A methionine on a helix, with a lysine right beside it, marks the binding site on the YcfA-like protein from Selenomonas artemidis. An antibody Fv was varied against this site, each trial starting from the best design so far, called the working design. All structures were predicted, and every outcome was computed from their interfaces rather than measured.

Target: MWMKKSELIKLLKKYGCTLVREGGNHEIWANKDDERFSVSRTKKEVPMPVVMKILKQAGIKDAGDDSI

Starting Fv: VH: QVQLQESGPGLVKPSETLSLTCTVSGGSVSSIFSSWGWIRQPPGKGLEWIGSIFQEEYPEYNPSLKSRVTISVDTSKNQFSLKMNSMTAADTAVYYCARVKWFFLEDESGGVVAVFDYWGQGTLVTVSS VL: QSALTQPPSVSGAPGQRVAISCTGSSANIGADNPVHWYQQLPRTAPKLLIYGNSNRASGVPDRFSGSQSGTSASLVITGLQPEDEADYFCQSDAGPNRPAVFGTGTKVTVL

This is the structural model for those sequences.
């Protein structure tokens, strides 16, 4: 299962993340606490495991759900 | 607690379309941490994944069923639905809706898993002429 | 997509140990493809039992344990109880390009 990169970017912006700079193959983003992480610049679709890792690095957590 | 409940007709004629709805409570079908799936089980047989949907735009289907399956979301009702065309007797089964939860394994950095952690009660669908 | 292979049935007396194998291929079970287990009591929906090979879901007794080695996984029940009589299904974790695949199922009978 994949998510469009454009939708992932909308989600990052919604949670207060900002684009810091663009490189050749990667973009550098910062979360609202100024912690840096990278997103692939060239891929239009992102696999869900990679999406989940990016959300973790962005500080976006599932605070409203019980543990399994 | 997330709870799921299937609804729809229990009897479908051959060649017609099955339409089932799953109502979700205690969680959101728009969650970025879950997808929503349909699984079926013929009487006395095993489980078969039909498909799952992430939010409104990202369905994924079992390749063997893909040509006749559509899964959709209604965010205003907090529901997701299954349509399956061209039903035959071989499609007689209990149909379950389930939540697919993605999360990180605490004992392994970078590990991400997806599990069916909440299931509906199931609804029997019989295909009979 | 082939189902994962499980024995059709296993049995044991109360207090005994039973083991259920789940055999796949390098395409669906391995270091990057953990295995999950579900318990299905008679006439009920499946319930998550074990995830990520060996982690017990909330409320699952510690007499249930799971492991994975090579392209196979195993569920072990120690101290077998009458309420453990159920069907047990393994599932390979869904990868980026792979659907969820269930095992063929194993009926556990308590003698």
């Amino acid at each position: 299962m994949w998510m469009k990169k454009s939708e992932l970017i909308k989600l990052l912006k919604k949670y207060g993340c900002t684009l810091v700079r663009e490189g050749g193959n990667h973009e550098i983003w910062a979360n609202k606490d100024d912690e840096r992480f990278s997103v692939s610049r060239t891929k239009k679709e992102v696999p869900m495991p990679v999406v989940m890792k990016i959300l973790k690095q962005a500080g976006i957590k599932d605070a409203g759900d019980d543990s399994i | 607690q997330v709870q799921l409940q299937e609804s729809g007709p229990g009897l479908v004629k051959p060649s017609e379309t099955l339409s089932l709805t799953c109502t979700v409570s205690g969680g959101s079908v728009s969650s970025i941490f879950s997808s929503w799936g349909w699984i079926r089980q013929p009487p006395g047989k095993g489980l078969e994944w039909i498909g799952s949907i992430f939010q409104e735009e990202y369905p994924e289907y079992n390749p063997s069923l893909k040509s006749r399956v559509t899964i959709s979301v209604d965010t205003s009702k907090n529901q997701f639905s299954l349509k399956m065309n061209s039903m035959t007797a071989a499609d007689t089964a209990v149909y379950y809706c389930a939540r697919v939860k993605w999360f990180f394994l605490e004992d392994e950095s970078g590990g991400v898993v997806a599990v069916f952690d909440y299931w509906g009660q199931g609804t029997l669908v019989t295909v009979s002429s | 997509q082939s189902a994962l292979t499980q024995p059709p049935s296993v049995s044991g007396a109360p207090g005994q140990r039973v083991a259920i194998s789940c055999t796949g291929s390098s395409a669906n079970i391995g270091a990057d493809n953990p295995v999950h287990w579900y318990q299905q009591l008679p006439r009920t929906a499946p319930k998550l039992l074990i995830y990520g090979n060996s982690n017990r879901a909330s409320g699952v007794p510690d007499r249930f344990s799971g492991s994975q080695s090579g392209t196979s996984a195993s569920l072990v029940i120690t101290g077998l109880q009458p309420e453990d009589e159920a069907d047990y299904f393994c599932q390979s974790d869904a990868g980026p390009n792979r659907p969820a695949v269930f095992g063929t199922g194993t009926k556990v009978t308590v003698l």

Numbering is sequential along each chain. Antibody residues are marked VH or VL, and all others belong to the target.

In the starting model, that methionine, Met52, lay against VH Trp102, VH Phe104 and VH Val112. VH Phe54 met a nearby cluster of Met1, Met3 and Met48. Along the target's acidic tail, VH Lys101 paired with Asp62 and Asp65, while the terminal Ile68 reached the light chain.

## Trial 1

VH Phe33Lys + VH Gln55Val + VL Ser58Ile came out behind the starting design in the prediction. VH Phe33 had rested against Ile60, Lys61 and Asp62, and VL Ser58 had shared a backbone hydrogen bond with Ile68. The variant could not be placed reliably, so the cause is uncertain, though a lysine may be unwelcome beside Ile60 and Lys61.

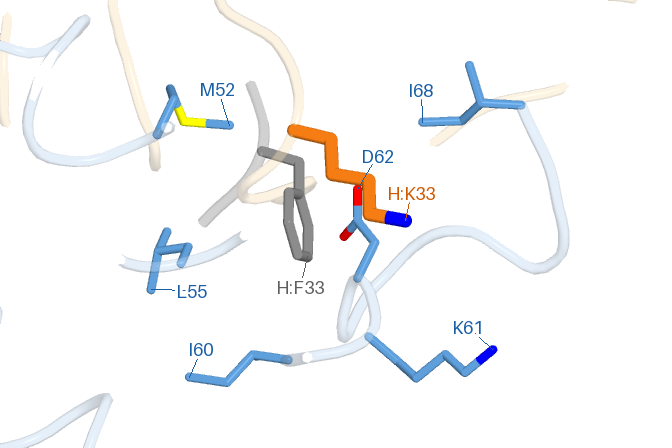
VH Phe33Lys, with the old side chain gray, the new one orange, and target residues including Ile60, Lys61 and Asp62 blue. Dashes in these pictures mark polar contacts in a single prediction; the text goes by what most predictions agree on, which may be fewer bonds.

## Trial 2

VH Ile53Leu + VH Phe54Tyr + VH Trp102Pro underperformed in silico and yielded no dependable model of the complex. VH Trp102 had covered Met1, Met48 and Met52. Proline offers far less surface and restricts the backbone, making it a plausible but unproven cause.

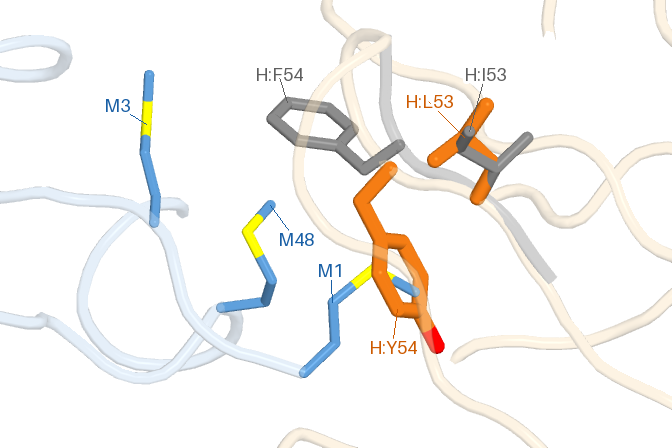
VH Phe54Tyr and VH Ile53Leu, overlaid on the earlier design's pose, near target Met1, Met3 and Met48.

## Trial 3

With VH Phe54Leu + VH Trp102Tyr, the Fv came out ahead in the prediction and became the working design. VH Leu54 kept Met1 and Met48 but released Met3, which VH Ile32 picked up. VH Tyr102 kept Met48 and Met52 while giving up Met1. Smaller side chains with ample nonpolar surface may fit more comfortably among these methionines, although neither mutation was tested alone.

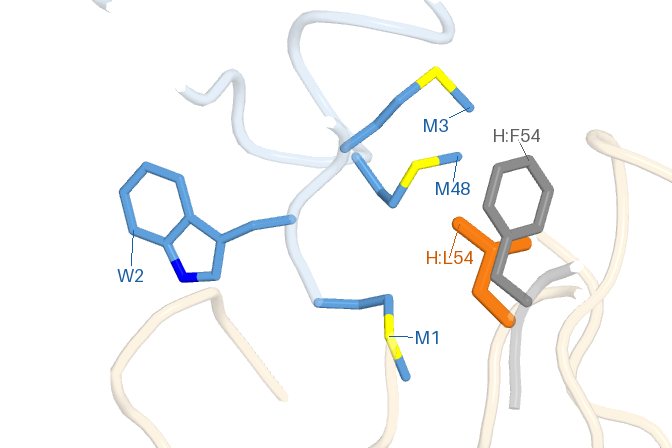
VH Phe54Leu beside target Met1, Trp2, Met3 and Met48.

## Trial 4

The prediction put VH Leu54Ile + VL Pro96Leu behind the working design. VH Ile54 touched the same methionines as the leucine. VL Pro96, however, had nestled against Trp2 and Pro47 and hydrogen-bonded to Trp2 through its backbone, whereas VL Leu96 only grazed Pro49. That loss seems the likelier explanation.

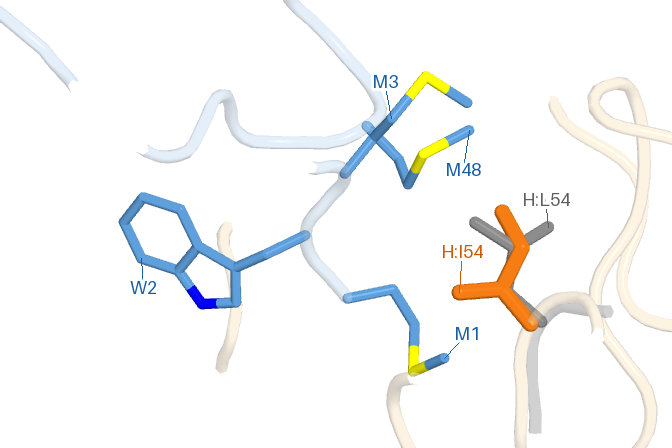
VH Leu54Ile with target Met1, Trp2, Met3 and Met48.

## Trial 5

VH Phe33Trp + VH Tyr58Gly + VL Asn97Tyr underperformed in silico. No trustworthy pose emerged, leaving only the old contacts as clues. Glycine removed the ring that had lain along Trp2, Met3 and Lys4, and tryptophan may have crowded the space VH Phe33 occupied by Met52, Lys61 and Asp62.

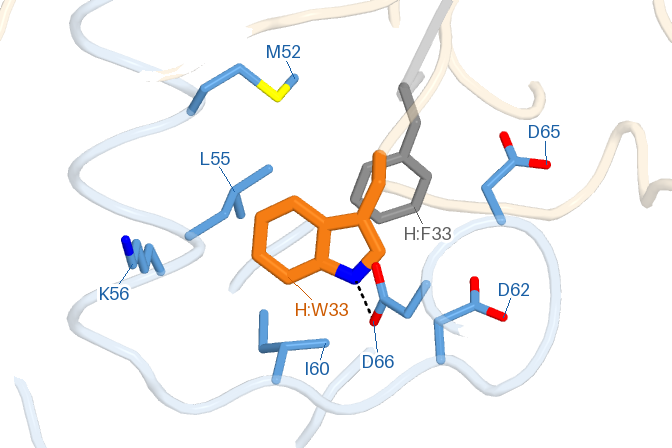
VH Phe33Trp among target residues including Met52, Leu55, Ile60 and Asp62.

## Trial 6

VH Gln55Arg + VH Val100Leu + VH Phe103Val outperformed the working design in silico by a wide margin, and all three mutations were carried forward. VH Phe103 had by then lacked a stable partner, but VH Val103 settled against Ile68. Nearby, VH Lys101 also reached Ile68 and gained a hydrogen bond to the backbone of Asp66. VH Arg55 only brushed Met3, and VH Leu100 made no lasting contact. The combination may have let CDR-H3 fit the target's tail more closely.

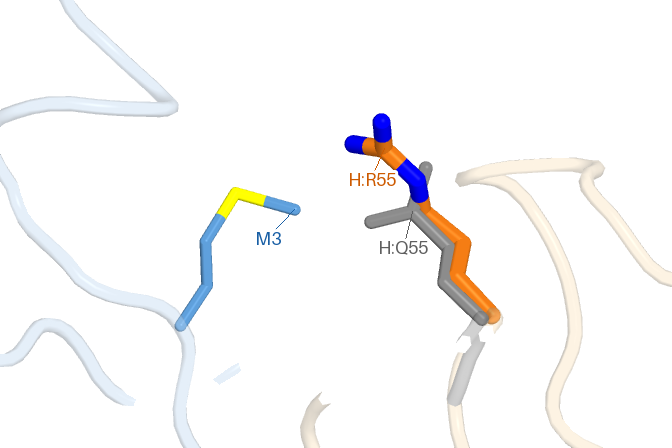
VH Gln55Arg next to target Met3.

## Trial 7

VH Ile53Glu + VL Ser58Lys came out behind in the prediction. VL Lys58 preserved the backbone hydrogen bond with Ile68, and VH Glu53, like the isoleucine, hardly reached Met1. Its neighbor VH Leu54 lost Met1, though VH Tyr102 gained it. These small shifts do not clearly explain the result.

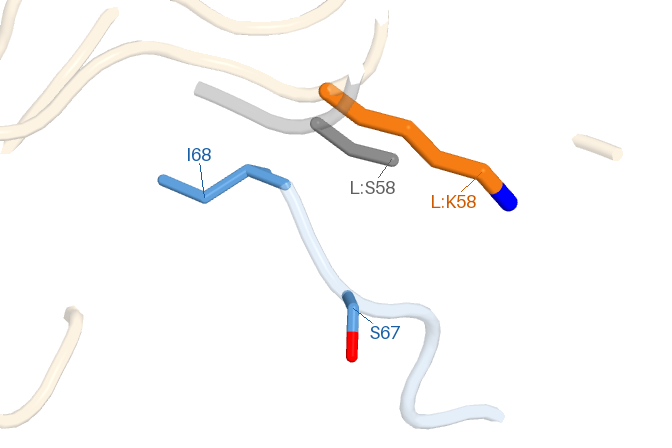
VL Ser58Lys beside target Ser67 and Ile68.

## Trial 8

In silico, VH Leu54Pro + VH Phe104Tyr + VL Ser58Gly underperformed. Each position gave something up: VH Pro54 lost Met48, VH Tyr104 lost Lys53, and VL Gly58 lost the backbone bond with Ile68. The tyrosine added a hydrogen bond to the backbone of Met52, apparently too little to compensate.

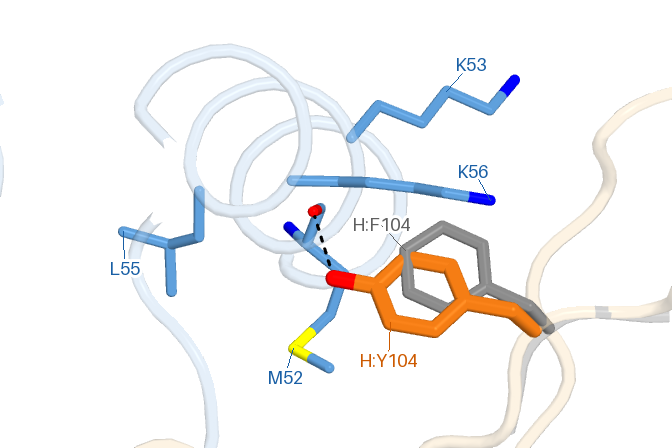
VH Phe104Tyr with target Met52, Lys53, Leu55 and Lys56.

## Trial 9

VH Ser34Tyr + VH Pro59Thr + VL Ala57Pro came out ahead in the prediction, giving a new working design. Where VH Ser34 had made no consistent contact, the longer tyrosine leaned on Asp62 and hydrogen-bonded to it. VL Pro57 turned a glancing touch on Ile68 into packing, while VH Thr59 merely skimmed Met1. The added grip on the tail probably outweighed packing lost elsewhere, including that of VH Val112 on Met52.

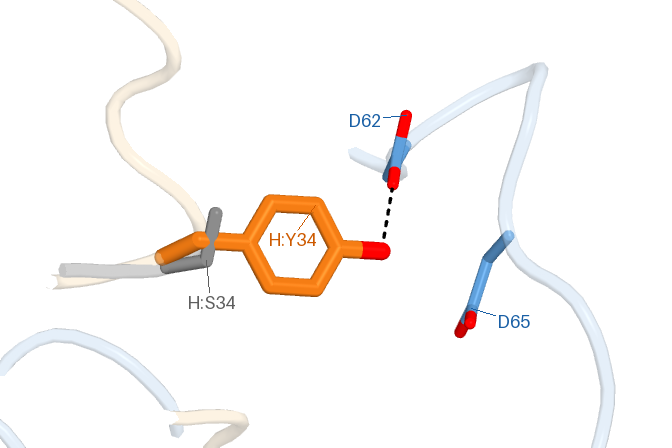
VH Ser34Tyr near target Asp62 and Asp65.

## Trial 10

VH Leu54Met + VH Glu60Met + VH Phe104Tyr underperformed the new working design in silico. VH Met54 retained Met1 and Met48, but VH Met60 lost the glutamate's packing on Met1 and its hydrogen bond to that residue's backbone. VH Tyr104 again traded Lys53 for a bond to the Met52 backbone. Either change could have been costly.

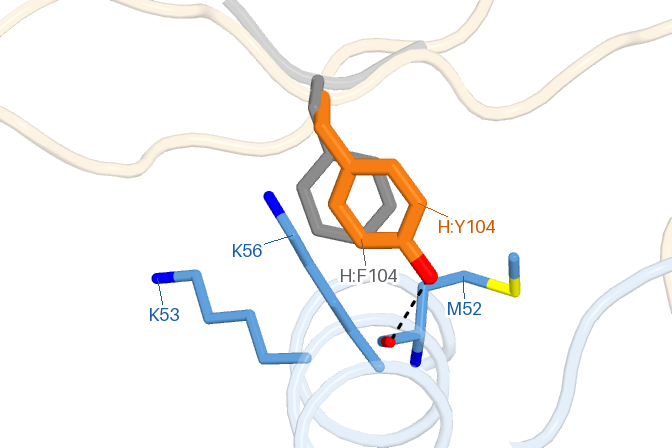
VH Phe104Tyr beside target Met52, Lys53 and Lys56.

## Trial 11

The pair VH Tyr58Phe + VH Phe104Val came out far behind in the prediction. VH Phe58 spread onto Trp2 and Glu45 but no longer hydrogen-bonded to the Lys4 backbone. VH Val104 kept Met52 and Lys56 while losing Lys53. Removing a hydroxyl and an aromatic ring together presumably loosened two separate parts of the interface.

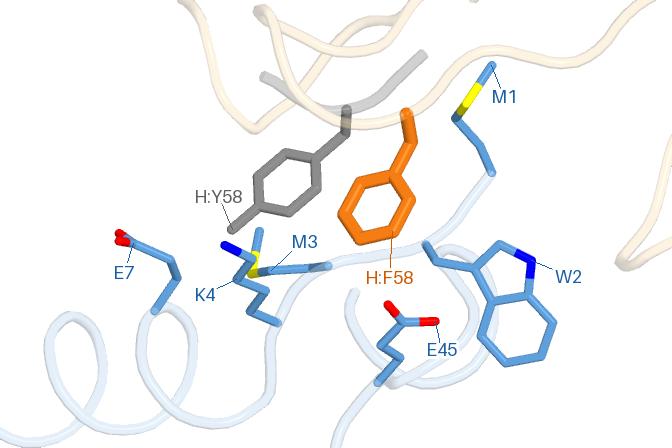
VH Tyr58Phe with target residues including Trp2, Met3, Lys4 and Glu45.

## Trial 12

VH Ser30Asn + VL Asp93Val + VL Ala100Ile finished about level in the prediction and was not kept. None of these positions engaged the target steadily before or after, which fits the neutral result, although VL Pro96 slipped off Pro47.

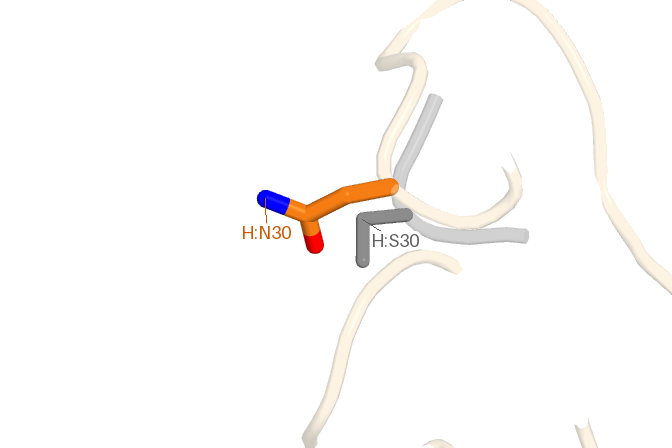
VH Ser30Asn, with no target residue near enough to be drawn.

## Trial 13

VH Ser35Phe + VH Phe104Asp underperformed heavily in silico. VH Phe35 gained packing on Met1 and Met48, and VH Asp104 formed salt bridges with Lys53 and Lys56. Yet the ring that had covered those lysines and Met52 was gone, and VH Phe33 also lost Met52. Exposed salt bridges compete with water and may have been a poor exchange for nonpolar packing. The new ring may also have displaced VH Leu54, which lost Met1.

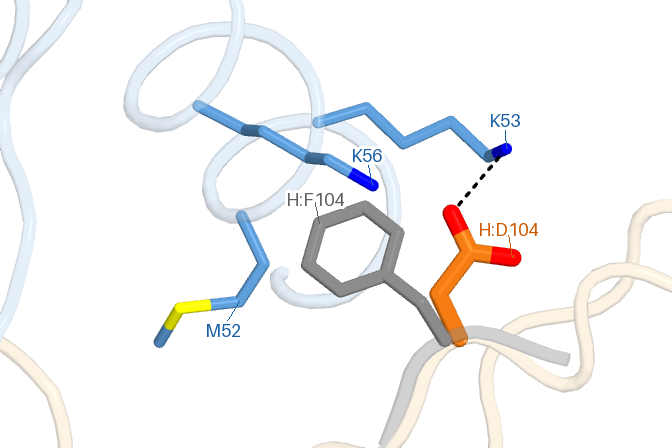
VH Phe104Asp facing target Met52, Lys53 and Lys56.

## Trial 14

The prediction placed VH Phe104Val + VH Tyr118Lys behind the working design. Valine once more fell short of Lys53. Because VH Tyr118 had only a marginal contact with Asp66 to lose, the missing ring at VH position 104 is the more likely cause.

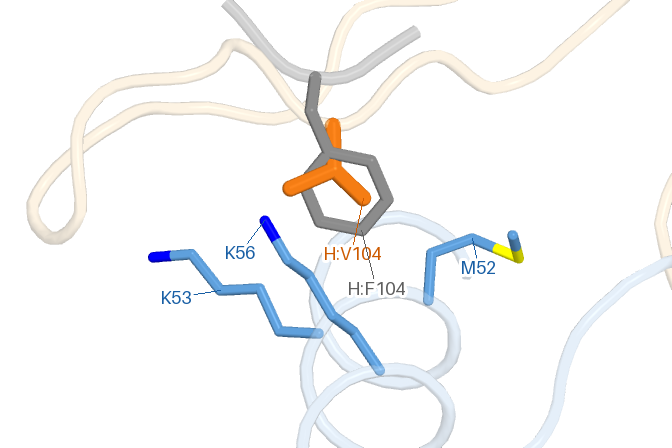
VH Phe104Val near target Met52, Lys53 and Lys56.

## Trial 15

VH Ser30Asn + VL Asn33Tyr + VL Asn97Asp roughly matched the working design in silico and was set aside. The first two positions had no stable target contact in either form, and the third lost only a faint touch on Trp2.

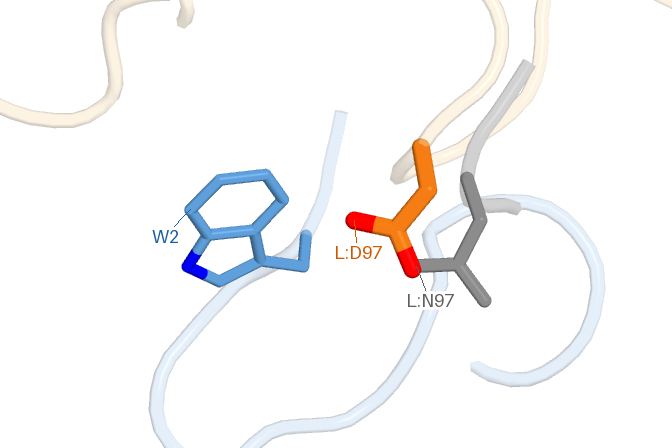
VL Asn97Asp beside target Trp2.

## The resulting design

The design from trial 9 was the best overall, coming out far ahead of the start in the prediction, with a confidently modelled interface. It carried Ser34Tyr + Phe54Leu + Gln55Arg + Pro59Thr + Val100Leu + Trp102Tyr + Phe103Val in VH, and Ala57Pro in VL.

Final Fv: VH: QVQLQESGPGLVKPSETLSLTCTVSGGSVSSIFYSWGWIRQPPGKGLEWIGSILREEYTEYNPSLKSRVTISVDTSKNQFSLKMNSMTAADTAVYYCARLKYVFLEDESGGVVAVFDYWGQGTLVTVSS VL: QSALTQPPSVSGAPGQRVAISCTGSSANIGADNPVHWYQQLPRTAPKLLIYGNSNRPSGVPDRFSGSQSGTSASLVITGLQPEDEADYFCQSDAGPNRPAVFGTGTKVTVL

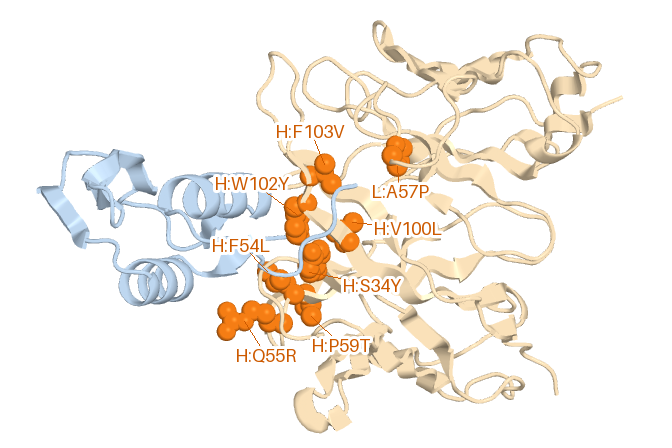
The final complex, with the target pale blue, the binder pale orange and the side chains that differ from the start as orange spheres.

The predictions favored nonpolar cover for the target's methionines: VH Leu54 on Met1 and Met48, VH Tyr102 on Met48 and Met52, and VH Phe33 and VH Phe104 around Met52. Of the residues tried at VH position 104, only phenylalanine packed against Met52, Lys53 and Lys56 together, probably using the lysines' hydrocarbon stems.

At the tail, they favored polar partners for the aspartates, with VH Tyr34 at Asp62 and VH Lys101 at Asp65 and the Asp66 backbone. Ile68 was best served by a hydrophobic cradle of VH Val103, VL Leu48, VL Tyr51 and VL Pro57, plus the backbone bond from VL Ser58. Near the N-terminus, the preferred design kept hydrogen bonds from VH Tyr58 and VH Glu60, held VL Pro96 against Trp2, and paired VH Arg55 with Glu7.

Since mutations always came in groups, individual lessons remain inferences. With that caution, the predictions argued against proline in the methionine-facing VH positions 54 and 102, against giving up the hydrogen bonds to the backbones of Met1 and Lys4, and against exchanging VH Phe104 for something smaller or more polar, even a complementary charge.